# Fitting a helical minibinder to charged multivesicular body protein 2a

A surface that mixes oily and charged side chains poses a double problem: a binder must cover the hydrophobic patches while accommodating the charges around them. The largely helical site on charged multivesicular body protein 2a, from flowering plants (Mesangiospermae), was such a surface.

Target sequence, possibly a single domain: MSFIFGKRKTPAELLRENKRMLDKSIREIERERQGLQAQEKKLIVEIKKTAKQGQMAAVKVMAKDLIRTRHQITKFYALKSQLQGVSLRIQVT

Starting 87-residue binder: SSEERDRAVAKAVGALFQQFRGKNPKAYAKAGEALEDDPEFRALMESGNAKELLKAGRMMAKELKENYGVDVDEFEALLDLLSELLD

All structures and outcomes here came from model predictions, not from experiments.

The binder met the target through its helices 1 and 5. Each trial mutated the best design so far, called the template, and was compared with it. Mutated positions always belong to the binder.

## Helix 1 and the target's helical face

In trial 1, A to P at position 12 with G to W at position 14 made predicted binding weaker. The original residues had only grazed target S25 and M21, respectively, and the variant could not be placed reliably. Proline disrupts helices and tryptophan needs room, so either could have been responsible.

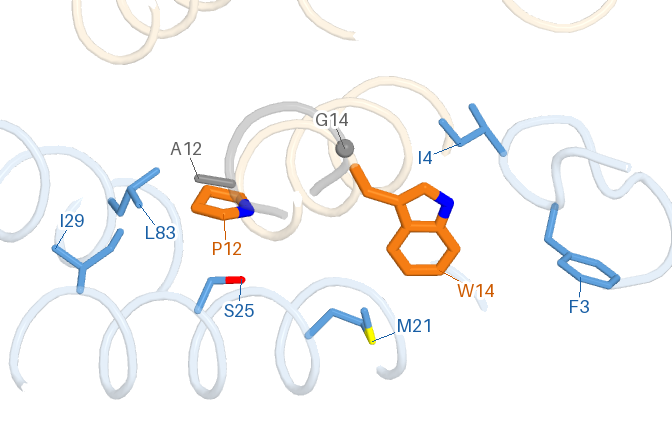
A to P at position 12 and G to W at position 14 near target M21 and S25, with old side chains gray, new ones orange and target residues blue. Each close-up shows one of several predicted models, with close polar atoms joined by dashes; some don't hold up in repeat predictions, and the text doesn't count them.

Versus the template, the trial 2 variant, E to R at position 4, was predicted to be a far stronger binder. The glutamate had sat near target E32, a like charge. Arginine lay against E32 and formed a salt bridge with it, despite the nearby positive charge of target R31. Turning repulsion into attraction probably helped, and this variant became the template.

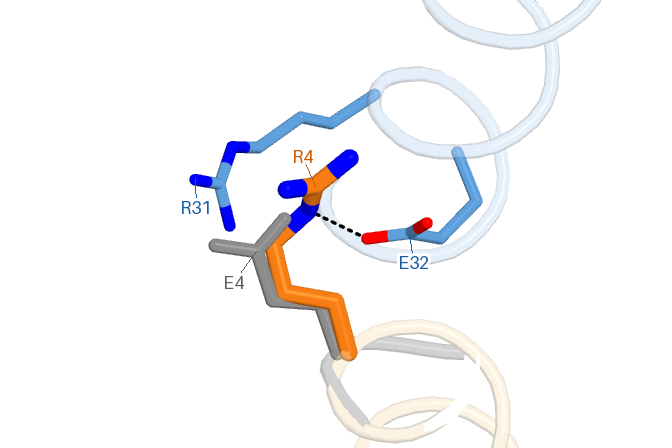
E to R at position 4, with target R31 and E32.

In trial 3, R to H at position 4 with Q to F at position 18 seemed, in the model, strongly unfavorable to binding. The shorter, mostly neutral histidine lost the salt bridge and hardly reached target E32. Phenylalanine kept the backbone hydrogen bond to target N18 and the contact with M21, and also leaned on N18. The lost bridge was a plausible cause, though the mutations were not separated.

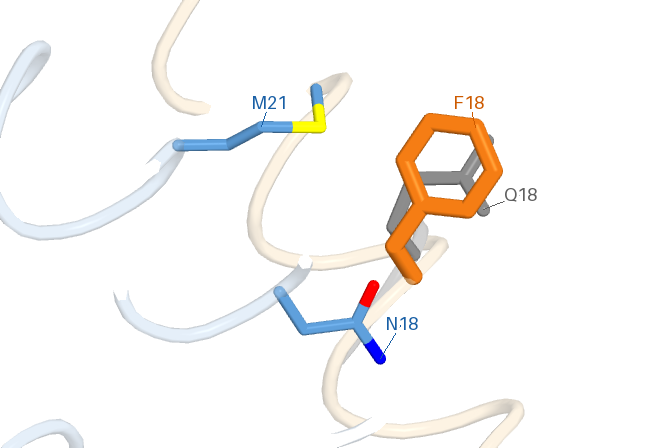
Q to F at position 18, with target N18 and M21.

## The hydrophobic surface under helices 1 and 5

For trial 4, Q to E at position 19 with L to M at position 85, the model expected binding to fall sharply. Glutamate touched target V86 as well as I90, while methionine kept leucine's contacts with target K75, F76 and L79. A charge against hydrophobic residues may have been costly, as may a more flexible side chain at position 85.

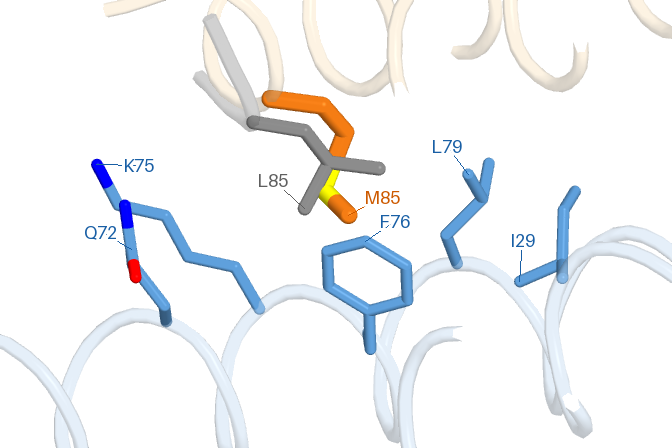
L to M at position 85, with target K75, F76 and L79.

In trial 5, A to L at position 12 weakened predicted binding. Leucine pressed against target S25, I29 and L83, where alanine had only brushed S25. However, binder A8 and K11 lost their packing against target E28, and binder A15 lost target M21. The extra bulk may have pushed the helix off its other contacts.

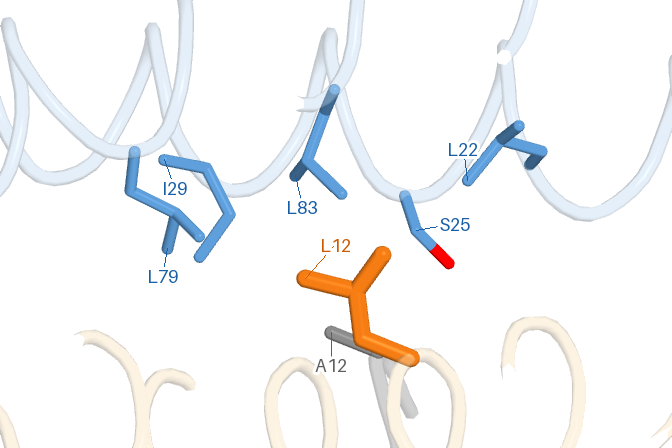
A to L at position 12, with target S25, I29 and L83.

Compared with the template, the trial 6 variant, L to Q at position 85, was predicted to bind far more weakly. Leucine had rested on target K75, F76 and L79; with glutamine, the model found no dependable arrangement of the complex. A polar amide probably suited this oily patch poorly.

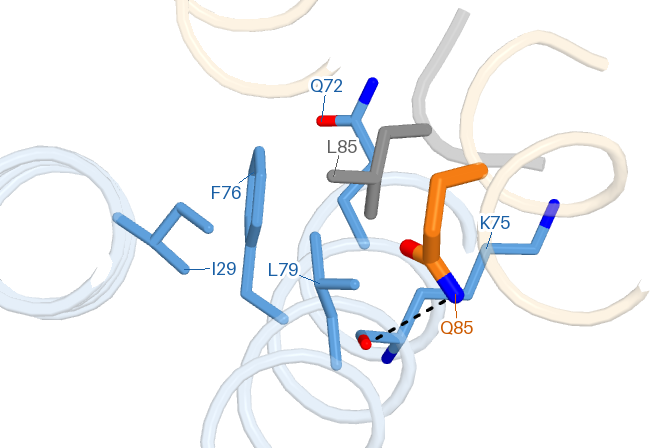
L to Q at position 85, with target K75, F76 and L79.

In trial 7, R to H at position 5 with A to Y at position 12 appeared highly unfavorable to modelled binding. Binder R5 had lain against target F76, but the variant's placement was too uncertain to read new contacts. Every larger replacement for A12 had now accompanied a decline, suggesting limited room, although only leucine was tested alone.

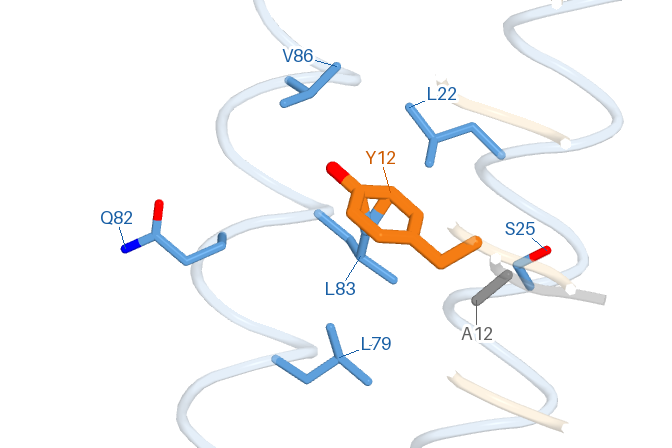
A to Y at position 12, with target L22, S25, L79 and L83.

For trial 8, A to T at position 15 with Q to V at position 19, the model expected binding to rise. Threonine kept alanine's contacts with target M21 and L22. Valine lay against target N18, whereas glutamine had reached I90, and binder L78 gained target L83, although some packing against target E28 was lost. These compact, branched side chains may have seated the helices better. Both were carried into the template, their separate contributions unknown.

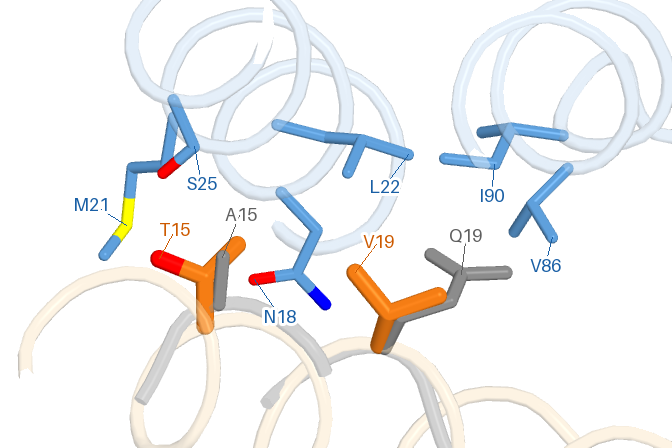
A to T at position 15 and Q to V at position 19, with target N18, M21, L22 and I90.

In trial 9, L to Y at position 81 made computed binding weaker. Tyrosine met the same target residues as leucine, A78, L79 and Q82, but binder L78 lost target L83. The ring may have displaced helix 5.

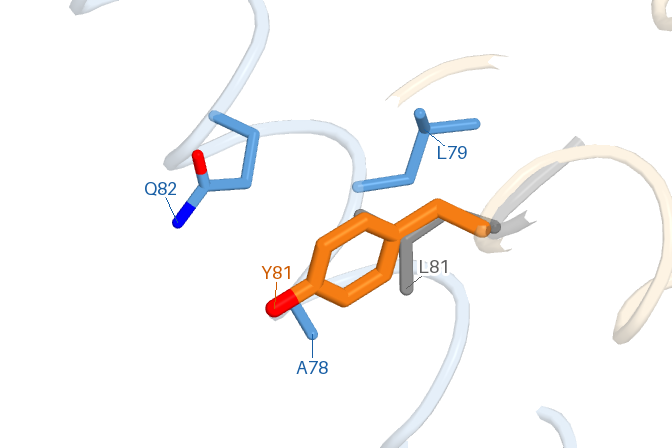
L to Y at position 81, with target A78, L79 and Q82.

## The charged rim and helix 5

Against the template, the trial 10 variant, R to K at position 4 with K to P at position 11, was predicted to be a much weaker binder. Lysine touched target E32 without forming arginine's salt bridge. Proline gave up the bridge to target E28 and probably strained helix 1.

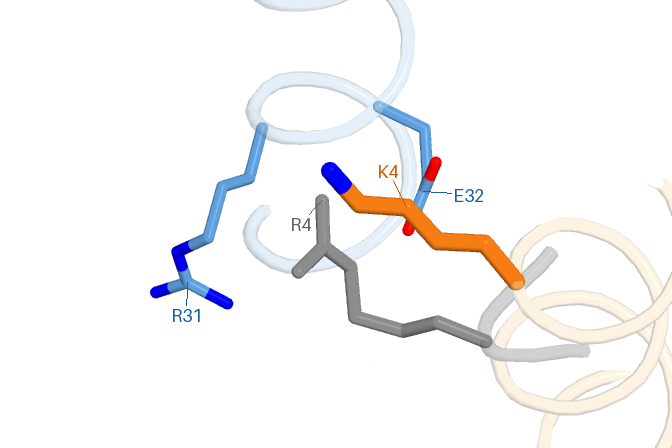
R to K at position 4, with target R31 and E32.

In trial 11, R to F at position 4 seemed very unfavorable to predicted binding. The ring still lay against target E32 but could not pair with its charge. Contact alone apparently did not replace arginine, even with a new backbone hydrogen bond between binder E84 and target K75.

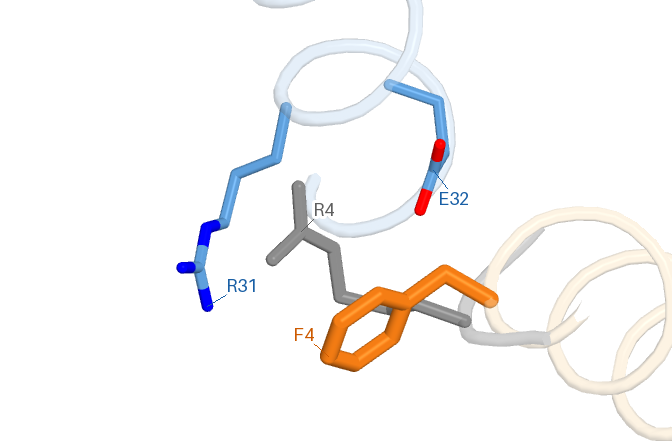
R to F at position 4, with target R31 and E32.

For trial 12, R to E at position 4 with L to S at position 81, the model expected binding to hold, and the template stayed. The like-charge pairing with target E32 returned, while serine traded leucine's packing for a hydrogen bond to target Q82. Hydrogen bonds also appeared from binder T15 to target S25 and from binder E84 to target K75. These may have offset the reversal of trial 2, but serine was never tested alone.

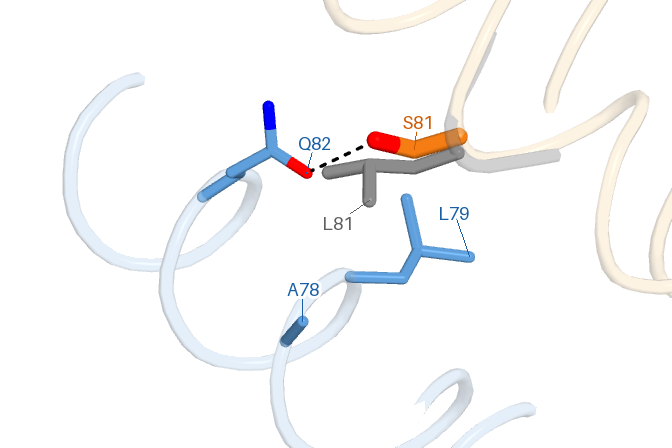
L to S at position 81, with target A78, L79 and Q82.

In trial 13, K to R at position 11 with K to E at position 23 made predicted binding stronger. Arginine preserved the salt bridge to target E28. Position 23, previously without a lasting contact, now formed a salt bridge with target R89. That new pair was a plausible, though not isolated, source of the gain. Both mutations entered the template, in which binder R4 touched target E32 without a salt bridge.

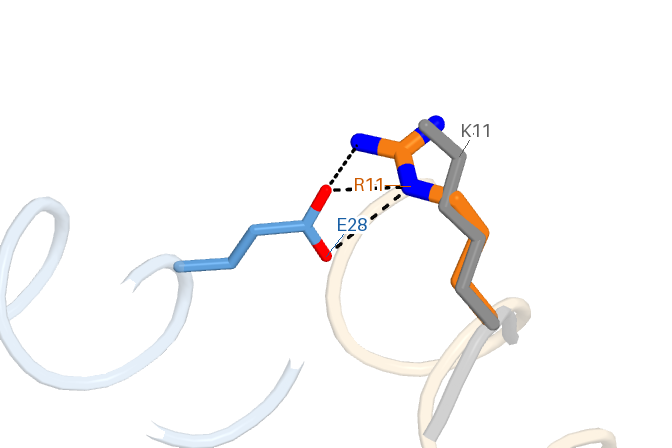
K to R at position 11, with target E28.

Versus the template, the trial 14 variant, R to H at position 11 with L to F at position 81, was probably the weaker binder, by the model's estimate. Histidine offered target E28 a hydrogen bond in place of a salt bridge. Phenylalanine kept leucine's partners but, as with tyrosine, binder L78 lost target L83. Either change could have cost binding.

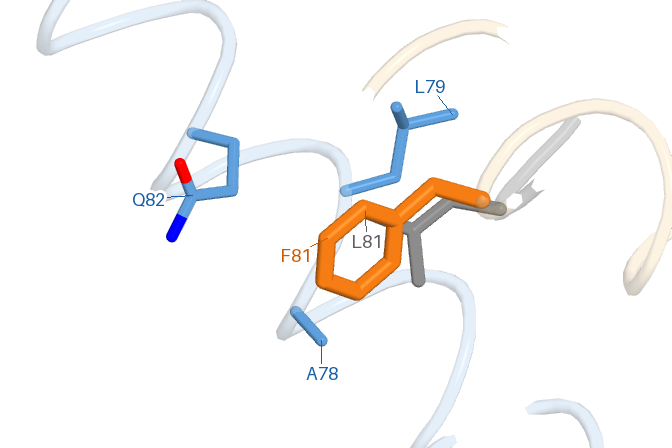
L to F at position 81, with target A78, L79 and Q82.

In trial 15, R to M at position 4 with E to D at position 74 appeared unfavorable to computed binding. Methionine scarcely met target E32, while the shorter aspartate retained the salt bridge to target R89. The contacts did not settle which mutation mattered.

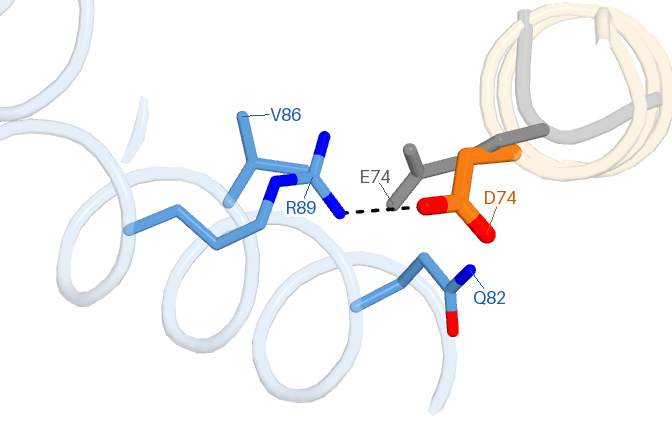
E to D at position 74, with target Q82, V86 and R89.

## The edges of the site

For trial 16, E to W at position 46, the model expected binding to stay about level. Neither side chain at this helix 3 position made a lasting target contact, which probably explained the indifference. The mutation was not kept.

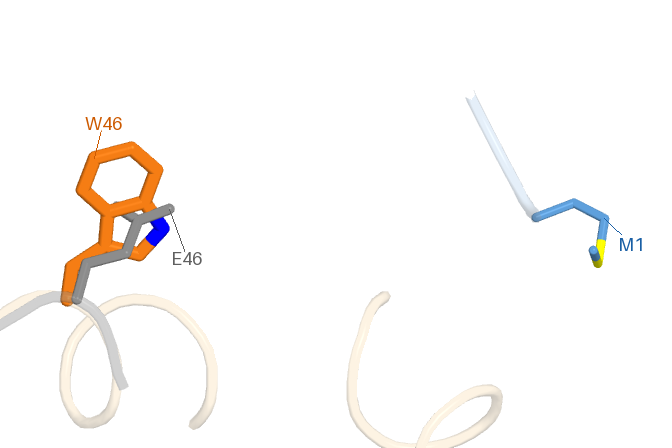
E to W at position 46, with target M1.

In trial 17, R to K at position 11 with V to Y at position 19 made predicted binding much weaker. Lysine still bridged to target E28 but sat near the like charge of target K24. Tyrosine left valine's partners, target N18 and L22, for V86 and I90. Binder Q18 lost its backbone hydrogen bond, binder E23 its salt bridge and binder L78 its contact with target L83. Since earlier templates had carried lysine, the ring was the likelier culprit.

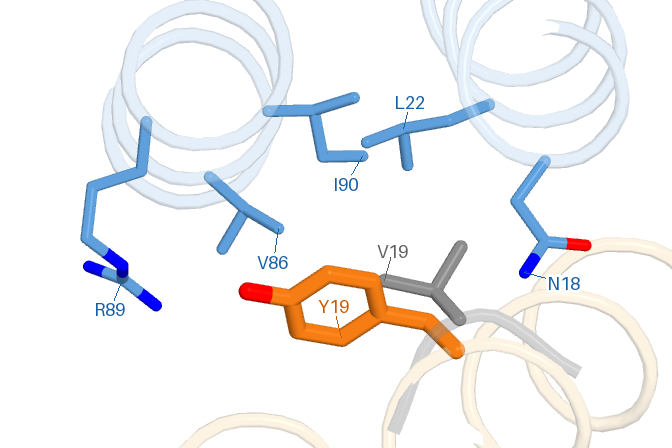
V to Y at position 19, with target N18, L22, V86 and I90.

Next to the template, the trial 18 variant, R to M at position 4 with R to Y at position 21, was predicted to bind about equally well, and was not adopted. Methionine again only grazed target E32. Tyrosine reached target M1, F5 and L14, where arginine had no steady partner, and binder F17, Q18 and Y28 also met target F5. These contacts may have offset a loss at position 4, or that position may have mattered less in this template.

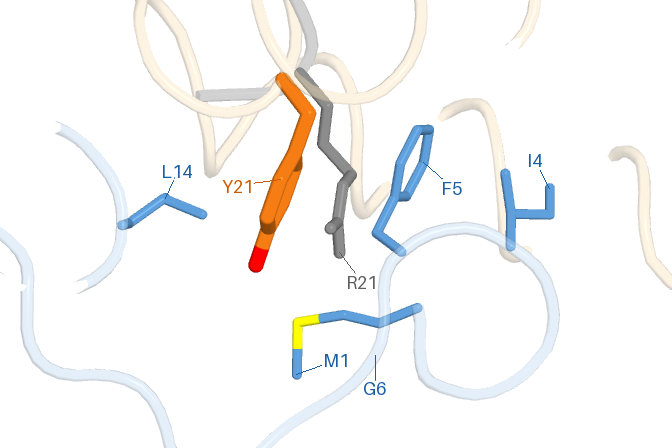
R to Y at position 21, with target M1, F5 and L14.

## The interface as a whole

The best design came from trial 13 and differed from the start at binder R4, R11, T15, V19 and E23. Its interface was modelled confidently, and it was predicted to bind far more strongly than the starting design.

Final sequence: SSERRDRAVARAVGTLFQVFRGENPKAYAKAGEALEDDPEFRALMESGNAKELLKAGRMMAKELKENYGVDVDEFEALLDLLSELLD

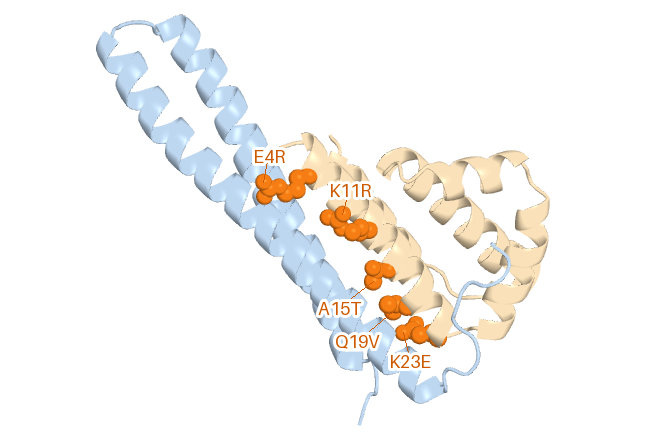
The final complex, with the target pale blue, the binder pale orange and side chains that differ from the start as orange spheres.

On helix 1, the predictions favored arginine at position 4 beside target E32, a positive side chain at 11 for target E28, and an acid at 23 that joined binder E74 at target R89. Between them, they favored alanine at 12 and the compact pair T15 and V19 over target N18, M21 and L22. Binder R5 and Q18 kept their holds on target F76 and N18, respectively.

On helix 5, leucines at 78, 81, 82 and 85 covered the target from K75 to L83, with the clearest predicted need for a hydrophobic side chain at 85. The predictions argued against bulk at 12, aromatic rings at 4 or 81 and a polar residue at 85. Proline within helix 1 and glutamate or tyrosine at 19 also looked best avoided, although these were tested only alongside other mutations.